# A nanobody against a DUF4351 protein, swap by swap

The target is a DUF4351 domain-containing protein from a Chloroflexaceae bacterium; the sequence may represent only one domain.

Target: MELTTMWTEEGKKAGRVEGRVETTLHLTQRLLQNRLGTLPADLEAQLAQCSFNQLTMLAEALLHFTSQADLRAWLLANPPAAPSNGHTNGVV

Starting nanobody: QVQLQESGGGLVQPGGSLRLSCAASGDVSSISVLGWYRQSPGKQRELVATIASTGITFHVYSVKGRFTISRENAKNAWYLQMNSLKPEDTGVYYCHAESDDGRQSWGQGTQVTVSS

This is the structural model for those sequences.
Amino acid sequence: MELTTMWTEEGKKAGRVEGRVETTLHLTQRLLQNRLGTLPADLEAQLAQCSFNQLTMLAEALLHFTSQADLRAWLLANPPAAPSNGHTNGVV
Amino acid sequence: QVQLQESGGGLVQPGGSLRLSCAASGDVSSISVLGWYRQSPGKQRELVATIASTGITFHVYSVKGRFTISRENAKNAWYLQMNSLKPEDTGVYYCHAESDDGRQSWGQGTQVTVSS
């Protein structure tokens, strides 16, 4: 019982973290699609690899986007696999 | 297919300036994003700055305020103005283009050496 409960609680915690990232991704995708139209598959794939922090930064940056090229440039400057510590990412 | 050629590298003293140029040929209208990357001795190639076809730019923190990426549409040319150069800026600088379908092209590189 106790060991099973411990594994179940870790499963619930992992599910909540996954849920927040997935919800934030879905919202960010809808905002980008509203602003830029249907996104190419390669950009959608990169967005799906973004962390919660990267998606939060992107949600602020997209207010200045006028083209899918802007999103492409942003993703080059903020690659999805790179960790963020708040000091080394090159977003202007 | 896009072909890129860098120029403007050289030897410069600390505090000096250089302007790098990237000339594009071929299917230039497909270029969505252009970037400058650098590879310092013993390190991996890293982004320096990027510019979208719309004109929006991004610069990495270490060069912000010192380097400026720009473009000249009439010549199919892009530039990296490098001011206040430091020895840590030494490396091979590469021009990079990404098309609207995600295809990438690289130049062959130009050497920048900052030394007294």

The site is mostly helical. The target's Ala69, Ala73 and Ala77 offer a low, nonpolar surface, joined by hydrophobic Phe65, Trp74 and Leu76 and charged Asp42, Asp70 and Arg72.

All structures here are models, and every statement about binding is a prediction computed from them, not a measurement. Numbering is sequential along each chain and follows no antibody scheme. Residues belong to the nanobody unless assigned to the target. Each variant is built on, and compared with, the baseline: the best design so far.

## Proline in place of Val33, glycine in place of Phe58, threonine in place of Ser99

This variant is predicted to bind far more weakly, and it cannot be placed reliably on the target. In the baseline, Val33 in CDR1 rests against target Arg72, Ala73 and Leu76, while Phe58 in CDR2 covers target Ala73, Trp74 and Ala77. Glycine removes that cover, and proline may distort the backbone.

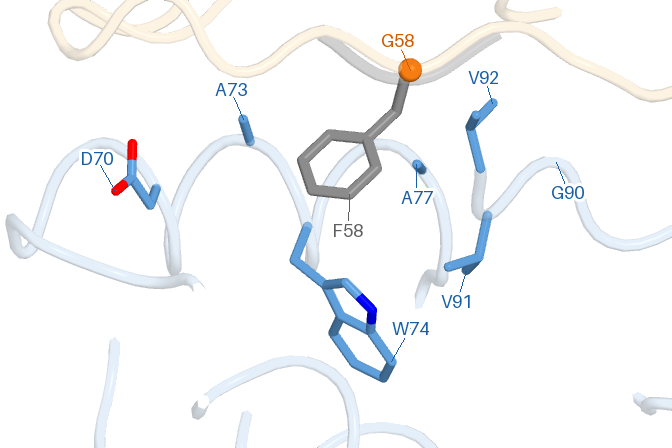
Glycine (orange) in place of Phe58 (gray), overlaid on the baseline pose near target Ala73, Trp74 and Ala77 (blue). In every panel, a dashed line is a polar contact in that particular model; a bond that most other predictions lack is treated as absent in the text.

## Aspartate in place of Ser32, tryptophan in place of both Phe58 and Ser99

These swaps are predicted to impair binding. Asp32 gains a salt bridge to target Arg72 and a hydrogen bond to target Gln68, Trp58 extends to target Phe65 and Asp70, and Trp99 makes a backbone hydrogen bond with target Arg72. However, Thr50 loses target Ala73, so the added bulk may spoil the central fit.

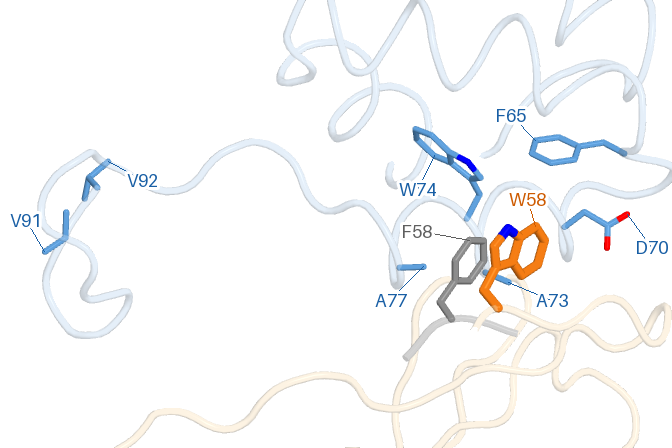
Tryptophan in place of Phe58, with target Phe65, Asp70 and Trp74.

## Glutamate in place of Val33, asparagine in place of Ile56, glutamate in place of Gly102

The variant scores far below the baseline and has no dependable pose. A likely cause is the charge introduced where Val33 meets nonpolar target Ala73 and Leu76, since stripping water from a carboxylate is costly.

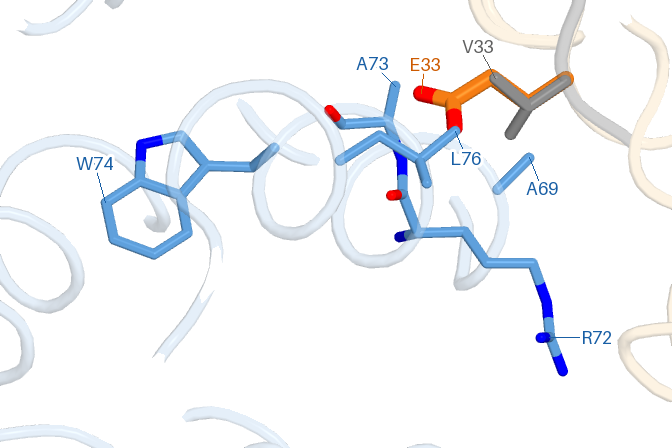
Glutamate in place of Val33, overlaid on the baseline pose near target Ala73 and Leu76.

## Phenylalanine in place of Ala52, asparagine in place of both Asp100 and Asp101

Predicted binding is much weaker, and the complex is uncertain. Ala52 lies directly against target Ala69, where there may be room for a methyl group but not a ring.

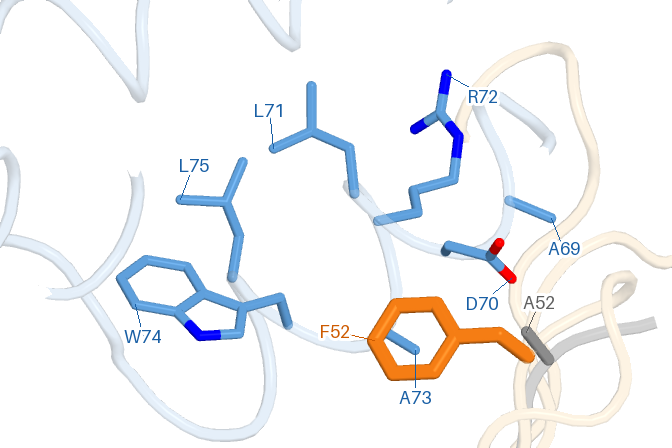
Phenylalanine in place of Ala52, overlaid on the baseline pose near target Ala69 and Asp70.

## Tryptophan in place of Ala52, isoleucine in place of Ser53, aspartate in place of Phe58

This combination is predicted to be very harmful, and no trustworthy pose emerges. Tryptophan probably crowds target Ala69, while aspartate puts a charge where the ring covered a nonpolar patch.

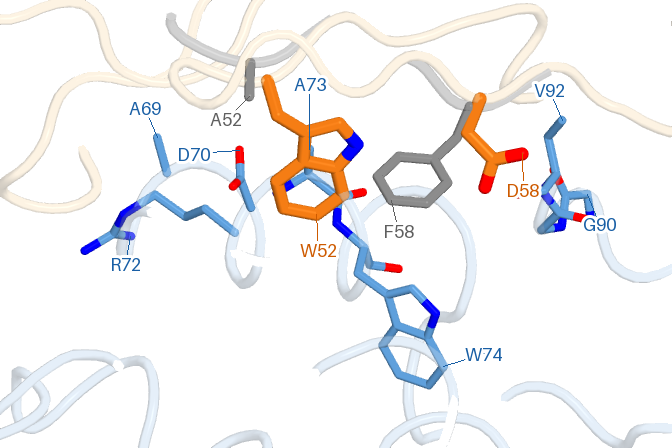
Aspartate in place of Phe58 and tryptophan in place of Ala52, overlaid on the baseline pose near target Ala69, Ala73 and Trp74.

## Arginine in place of Val33, glutamine in place of Ser99

The pair scores far below the baseline, leaving the binding geometry unresolved. Ser99 only grazes the target, so suspicion falls on Arg33, a long, positive side chain that would sit beside the target's own Arg72.

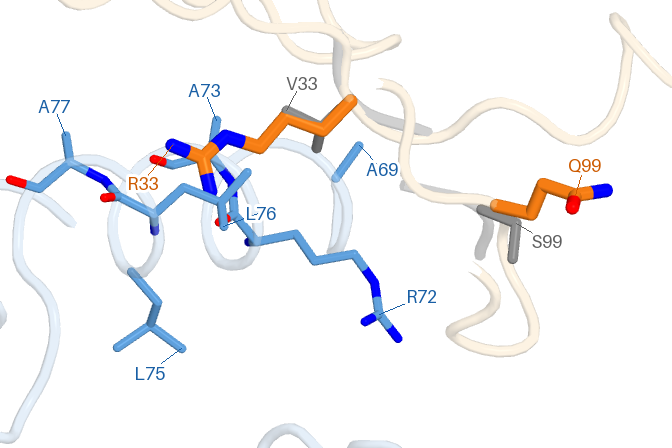
Arginine in place of Val33 and glutamine in place of Ser99, overlaid on the baseline pose near target Arg72 and Leu76.

## Asparagine in place of Ile56, tyrosine in place of Phe58, valine in place of Glu98

Together these are predicted to be harmless but no help, so the baseline stands. Asn56 trades packing against target Asp70 for a hydrogen bond, and Tyr58 keeps the ring's contacts. Val98 gives up a salt bridge to target Arg72 but also removes a negative charge near target Asp42; these effects may cancel.

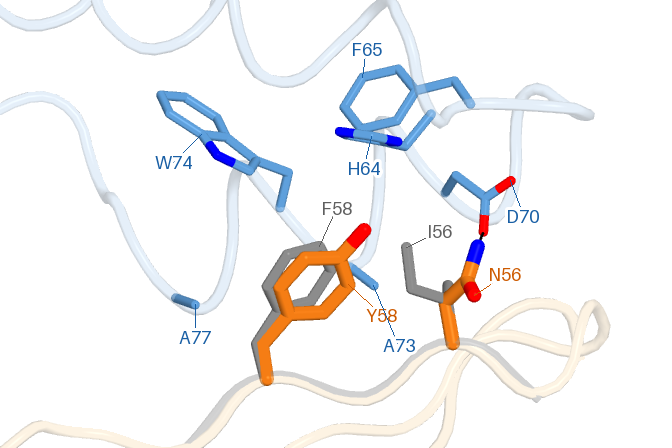
Tyrosine in place of Phe58 and asparagine in place of Ile56, with the baseline overlaid on the new pose near target Asp70 and Trp74.

## Leucine in place of Ile56, serine in place of Asp101

This variant is predicted to bind more tightly. Leucine, which branches farther from the backbone than isoleucine, keeps contact with target Asp70 and reaches hydrophobic target Phe65. Ala52 also gains contact with target Asp70. Ser101 in CDR3 only brushes the target, but may ease repulsion near its Asp42. Either swap could be responsible, and both enter the new baseline.

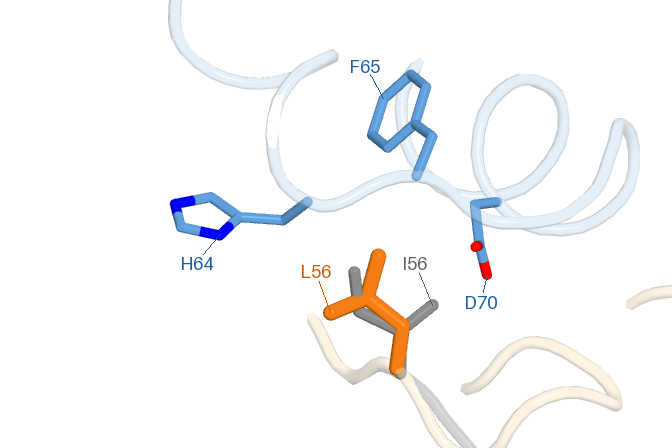
Leucine in place of Ile56, with target Phe65 and Asp70.

## Alanine in place of Ser32, isoleucine in place of Phe58, asparagine in place of Asp100

The variant scores about level with the baseline and is not kept. Ala32 settles against target Ala69, while Ala52 loses target Asp70. Ile58 covers the same residues as phenylalanine, suggesting that a ring is not essential. Asn100 preserves a backbone hydrogen bond with target Arg72.

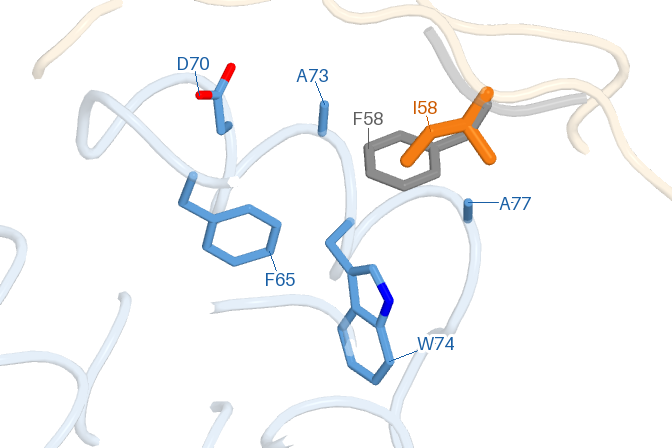
Isoleucine in place of Phe58, with target Ala73, Trp74 and Ala77.

## Aspartate in place of Ser53, tyrosine in place of Phe58

This pair is predicted to bind more weakly. Tyr58 retains the ring's partners, Asp53 makes only glancing contact, and Ala52 loses target Asp70. The contacts explain little, though the new charge may be unwelcome near that acidic target residue.

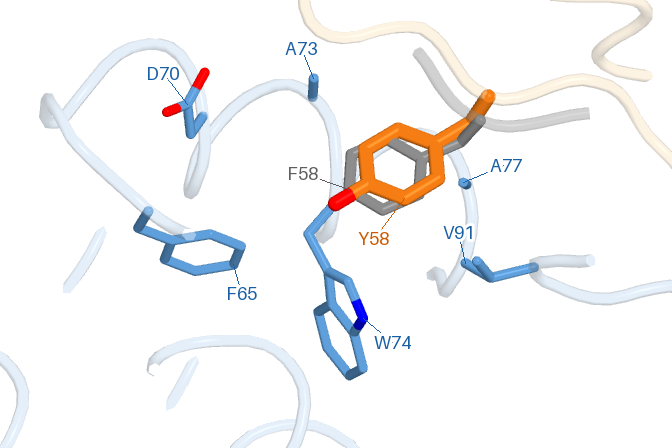
Tyrosine in place of Phe58, with target Ala73, Trp74 and Ala77.

## Valine in place of Phe58, tyrosine in place of Glu98

These swaps are predicted to impair binding severely. Valine appears too short for its patch, keeping target Ala77 but losing target Ala73 and Trp74. Tyr98 lies against target Arg72 and Leu76, but the salt bridge disappears, as does Asp100's backbone hydrogen bond to that arginine.

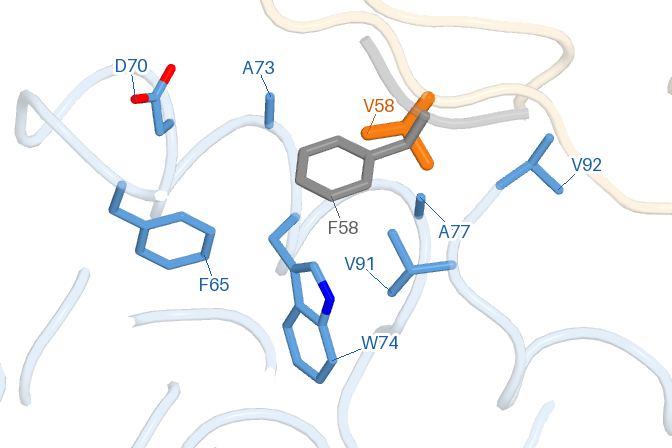
Valine in place of Phe58, with target Ala73, Trp74 and Ala77.

## Leucine in place of Ala52, aspartate in place of His59

The variant scores far below the baseline and yields no credible complex. His59 merely skims the target's C-terminal end, whereas Ala52 sits against target Ala69 and Asp70. Crowding at position 52 is again the likelier explanation.

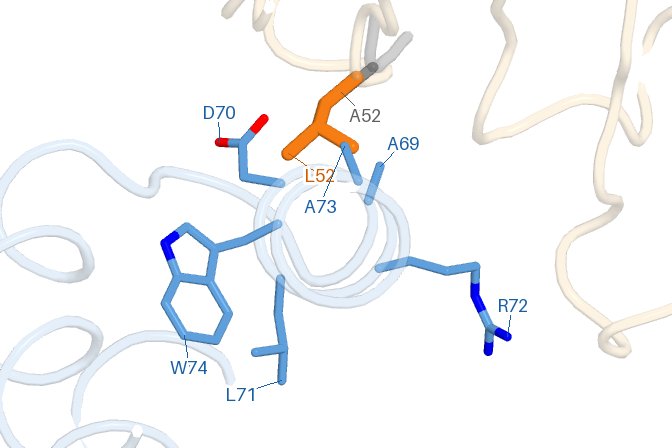
Leucine in place of Ala52, overlaid on the baseline pose near target Ala69 and Asp70.

## Tyrosine in place of Val33, histidine in place of Phe58, alanine in place of Ser101

Predicted binding falls sharply, and the pose is unreliable. Tyrosine may be too large for valine's place against the target helix, and histidine offers the nonpolar patch a more polar ring.

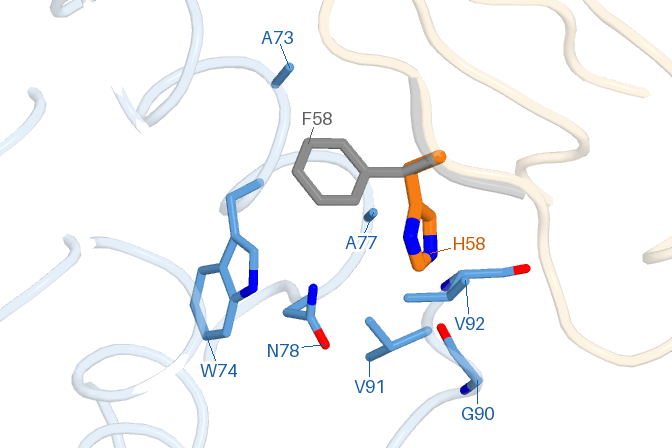
Histidine in place of Phe58, overlaid on the baseline pose near target Ala73, Trp74 and Ala77.

## Tyrosine in place of Val33, aspartate in place of Glu98

The pair is predicted to be very harmful, with no settled pose. Tyr33 is shared with the previous variant, which points toward crowding, although the shorter Asp98 might also struggle to reach target Arg72.

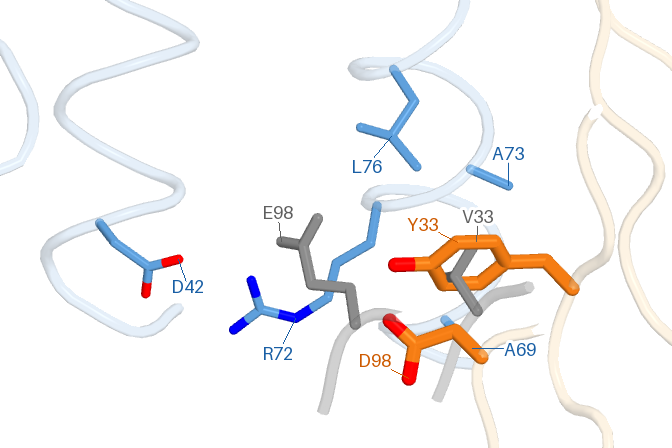
Tyrosine in place of Val33 and aspartate in place of Glu98, with target Asp42, Arg72 and Leu76.

## Serine in place of Thr54, glutamate in place of His59, aspartate in place of Ser101

This variant scores below the baseline. Ser54 keeps the hydrogen bond to target Asp70 but, lacking threonine's methyl group, loses the packing. Glu59 has no lasting contact, and Asp101 restores a negative charge near target Asp42. Any of these could contribute.

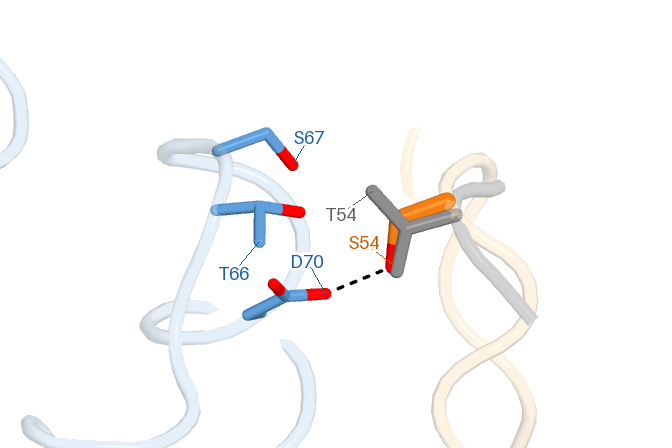
Serine in place of Thr54, with target Ser67 and Asp70.

## Asparagine in place of Val33, serine in place of Thr54

The variant is predicted to bind far more weakly and cannot be positioned with confidence. Ser54 allowed a defined complex in the previous variant, so Asn33 is the stronger suspect. Asparagine is close to valine in size, suggesting that polarity matters here as well as bulk.

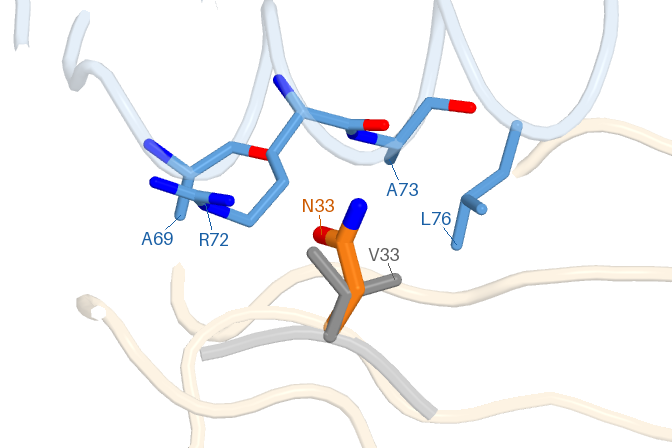
Asparagine in place of Val33, overlaid on the baseline pose near target Ala73 and Leu76.

## Alanine in place of Ser32, valine in place of Glu98, arginine in place of Asp100

Predicted binding is about unchanged, and the baseline stays. Ala32 meets target Ala69, and Thr50 shifts from target Ala73 to Leu76. Val98 again sheds both an attraction and a repulsion. Arg100 keeps the backbone hydrogen bond with target Arg72 despite the reversed charge.

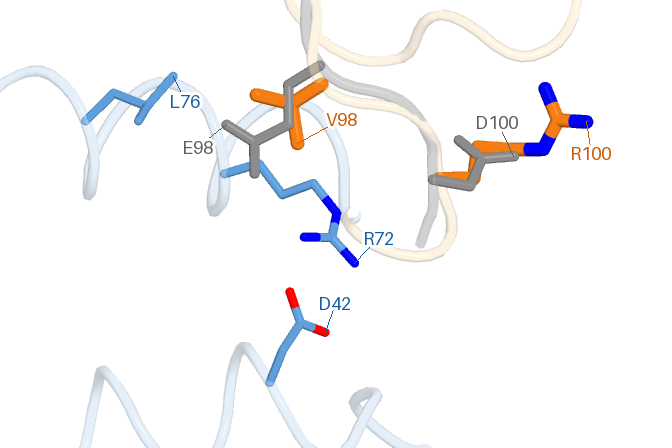
Valine in place of Glu98 and arginine in place of Asp100, with target Asp42, Arg72 and Leu76.

## Alanine in place of Ser32, valine in place of Leu34, tyrosine in place of Phe58

These swaps are predicted to improve binding, and all are carried forward. Ala32 turns a glancing contact with target Ala69 into nonpolar packing, and Tyr58 still covers target Ala73, Trp74 and Ala77. Earlier variants containing either swap showed no gain. Val34, like the leucine before it, has no steady target contact, but may adjust how CDR1 sits. The contacts cannot apportion the credit.

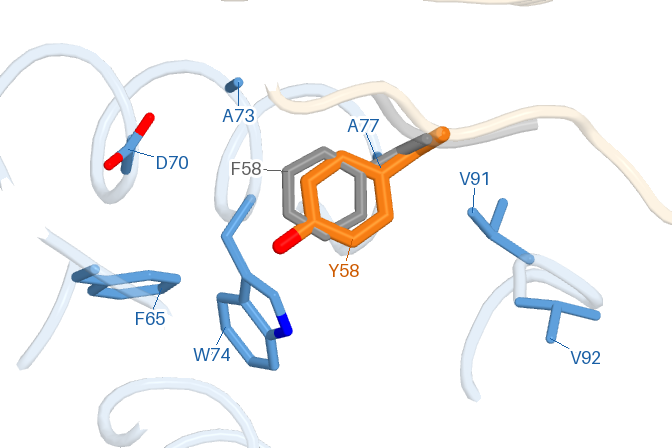
Tyrosine in place of Phe58, with target Phe65, Ala73, Trp74 and Ala77.

## The resulting design and what the target wants

This last variant is the best overall. It carries Ala32, Val34, Leu56, Tyr58 and Ser101, has a confidently modelled interface, and scores far above the starting nanobody.

Final nanobody: QVQLQESGGGLVQPGGSLRLSCAASGDVSSIAVVGWYRQSPGKQRELVATIASTGLTYHVYSVKGRFTISRENAKNAWYLQMNSLKPEDTGVYYCHAESDSGRQSWGQGTQVTVSS

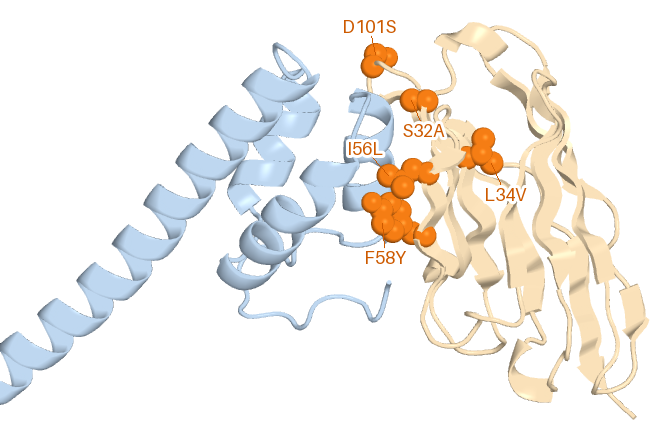
The final complex, with the target pale blue, the nanobody pale orange and the side chains that differ from the start as orange spheres.

Because swaps always came in groups, lessons about single positions are inferences. The predictions favor compact, nonpolar side chains against the target's alanine-rich helix: Ala32, Val33 and Ala52, supported by Leu47, Thr50 and His96. Position 58 suits a largely hydrophobic side chain that spans target Ala73, Trp74 and Ala77, as tyrosine, phenylalanine and isoleucine do. Nearby, the favored residues are Leu56, reaching target Phe65, and Thr54, which both hydrogen-bonds to and rests against target Asp70. Glu98 and Asp100 engage target Arg72, but tolerate some replacement.

The predictions argue against bulk at position 52; large or polar residues, or proline, at 33; and small, strongly polar or oversized residues at 58. Added negative charge near target Asp42 or Asp70 also calls for caution. Above all, they favor a close fit to the helix over extra contacts around it.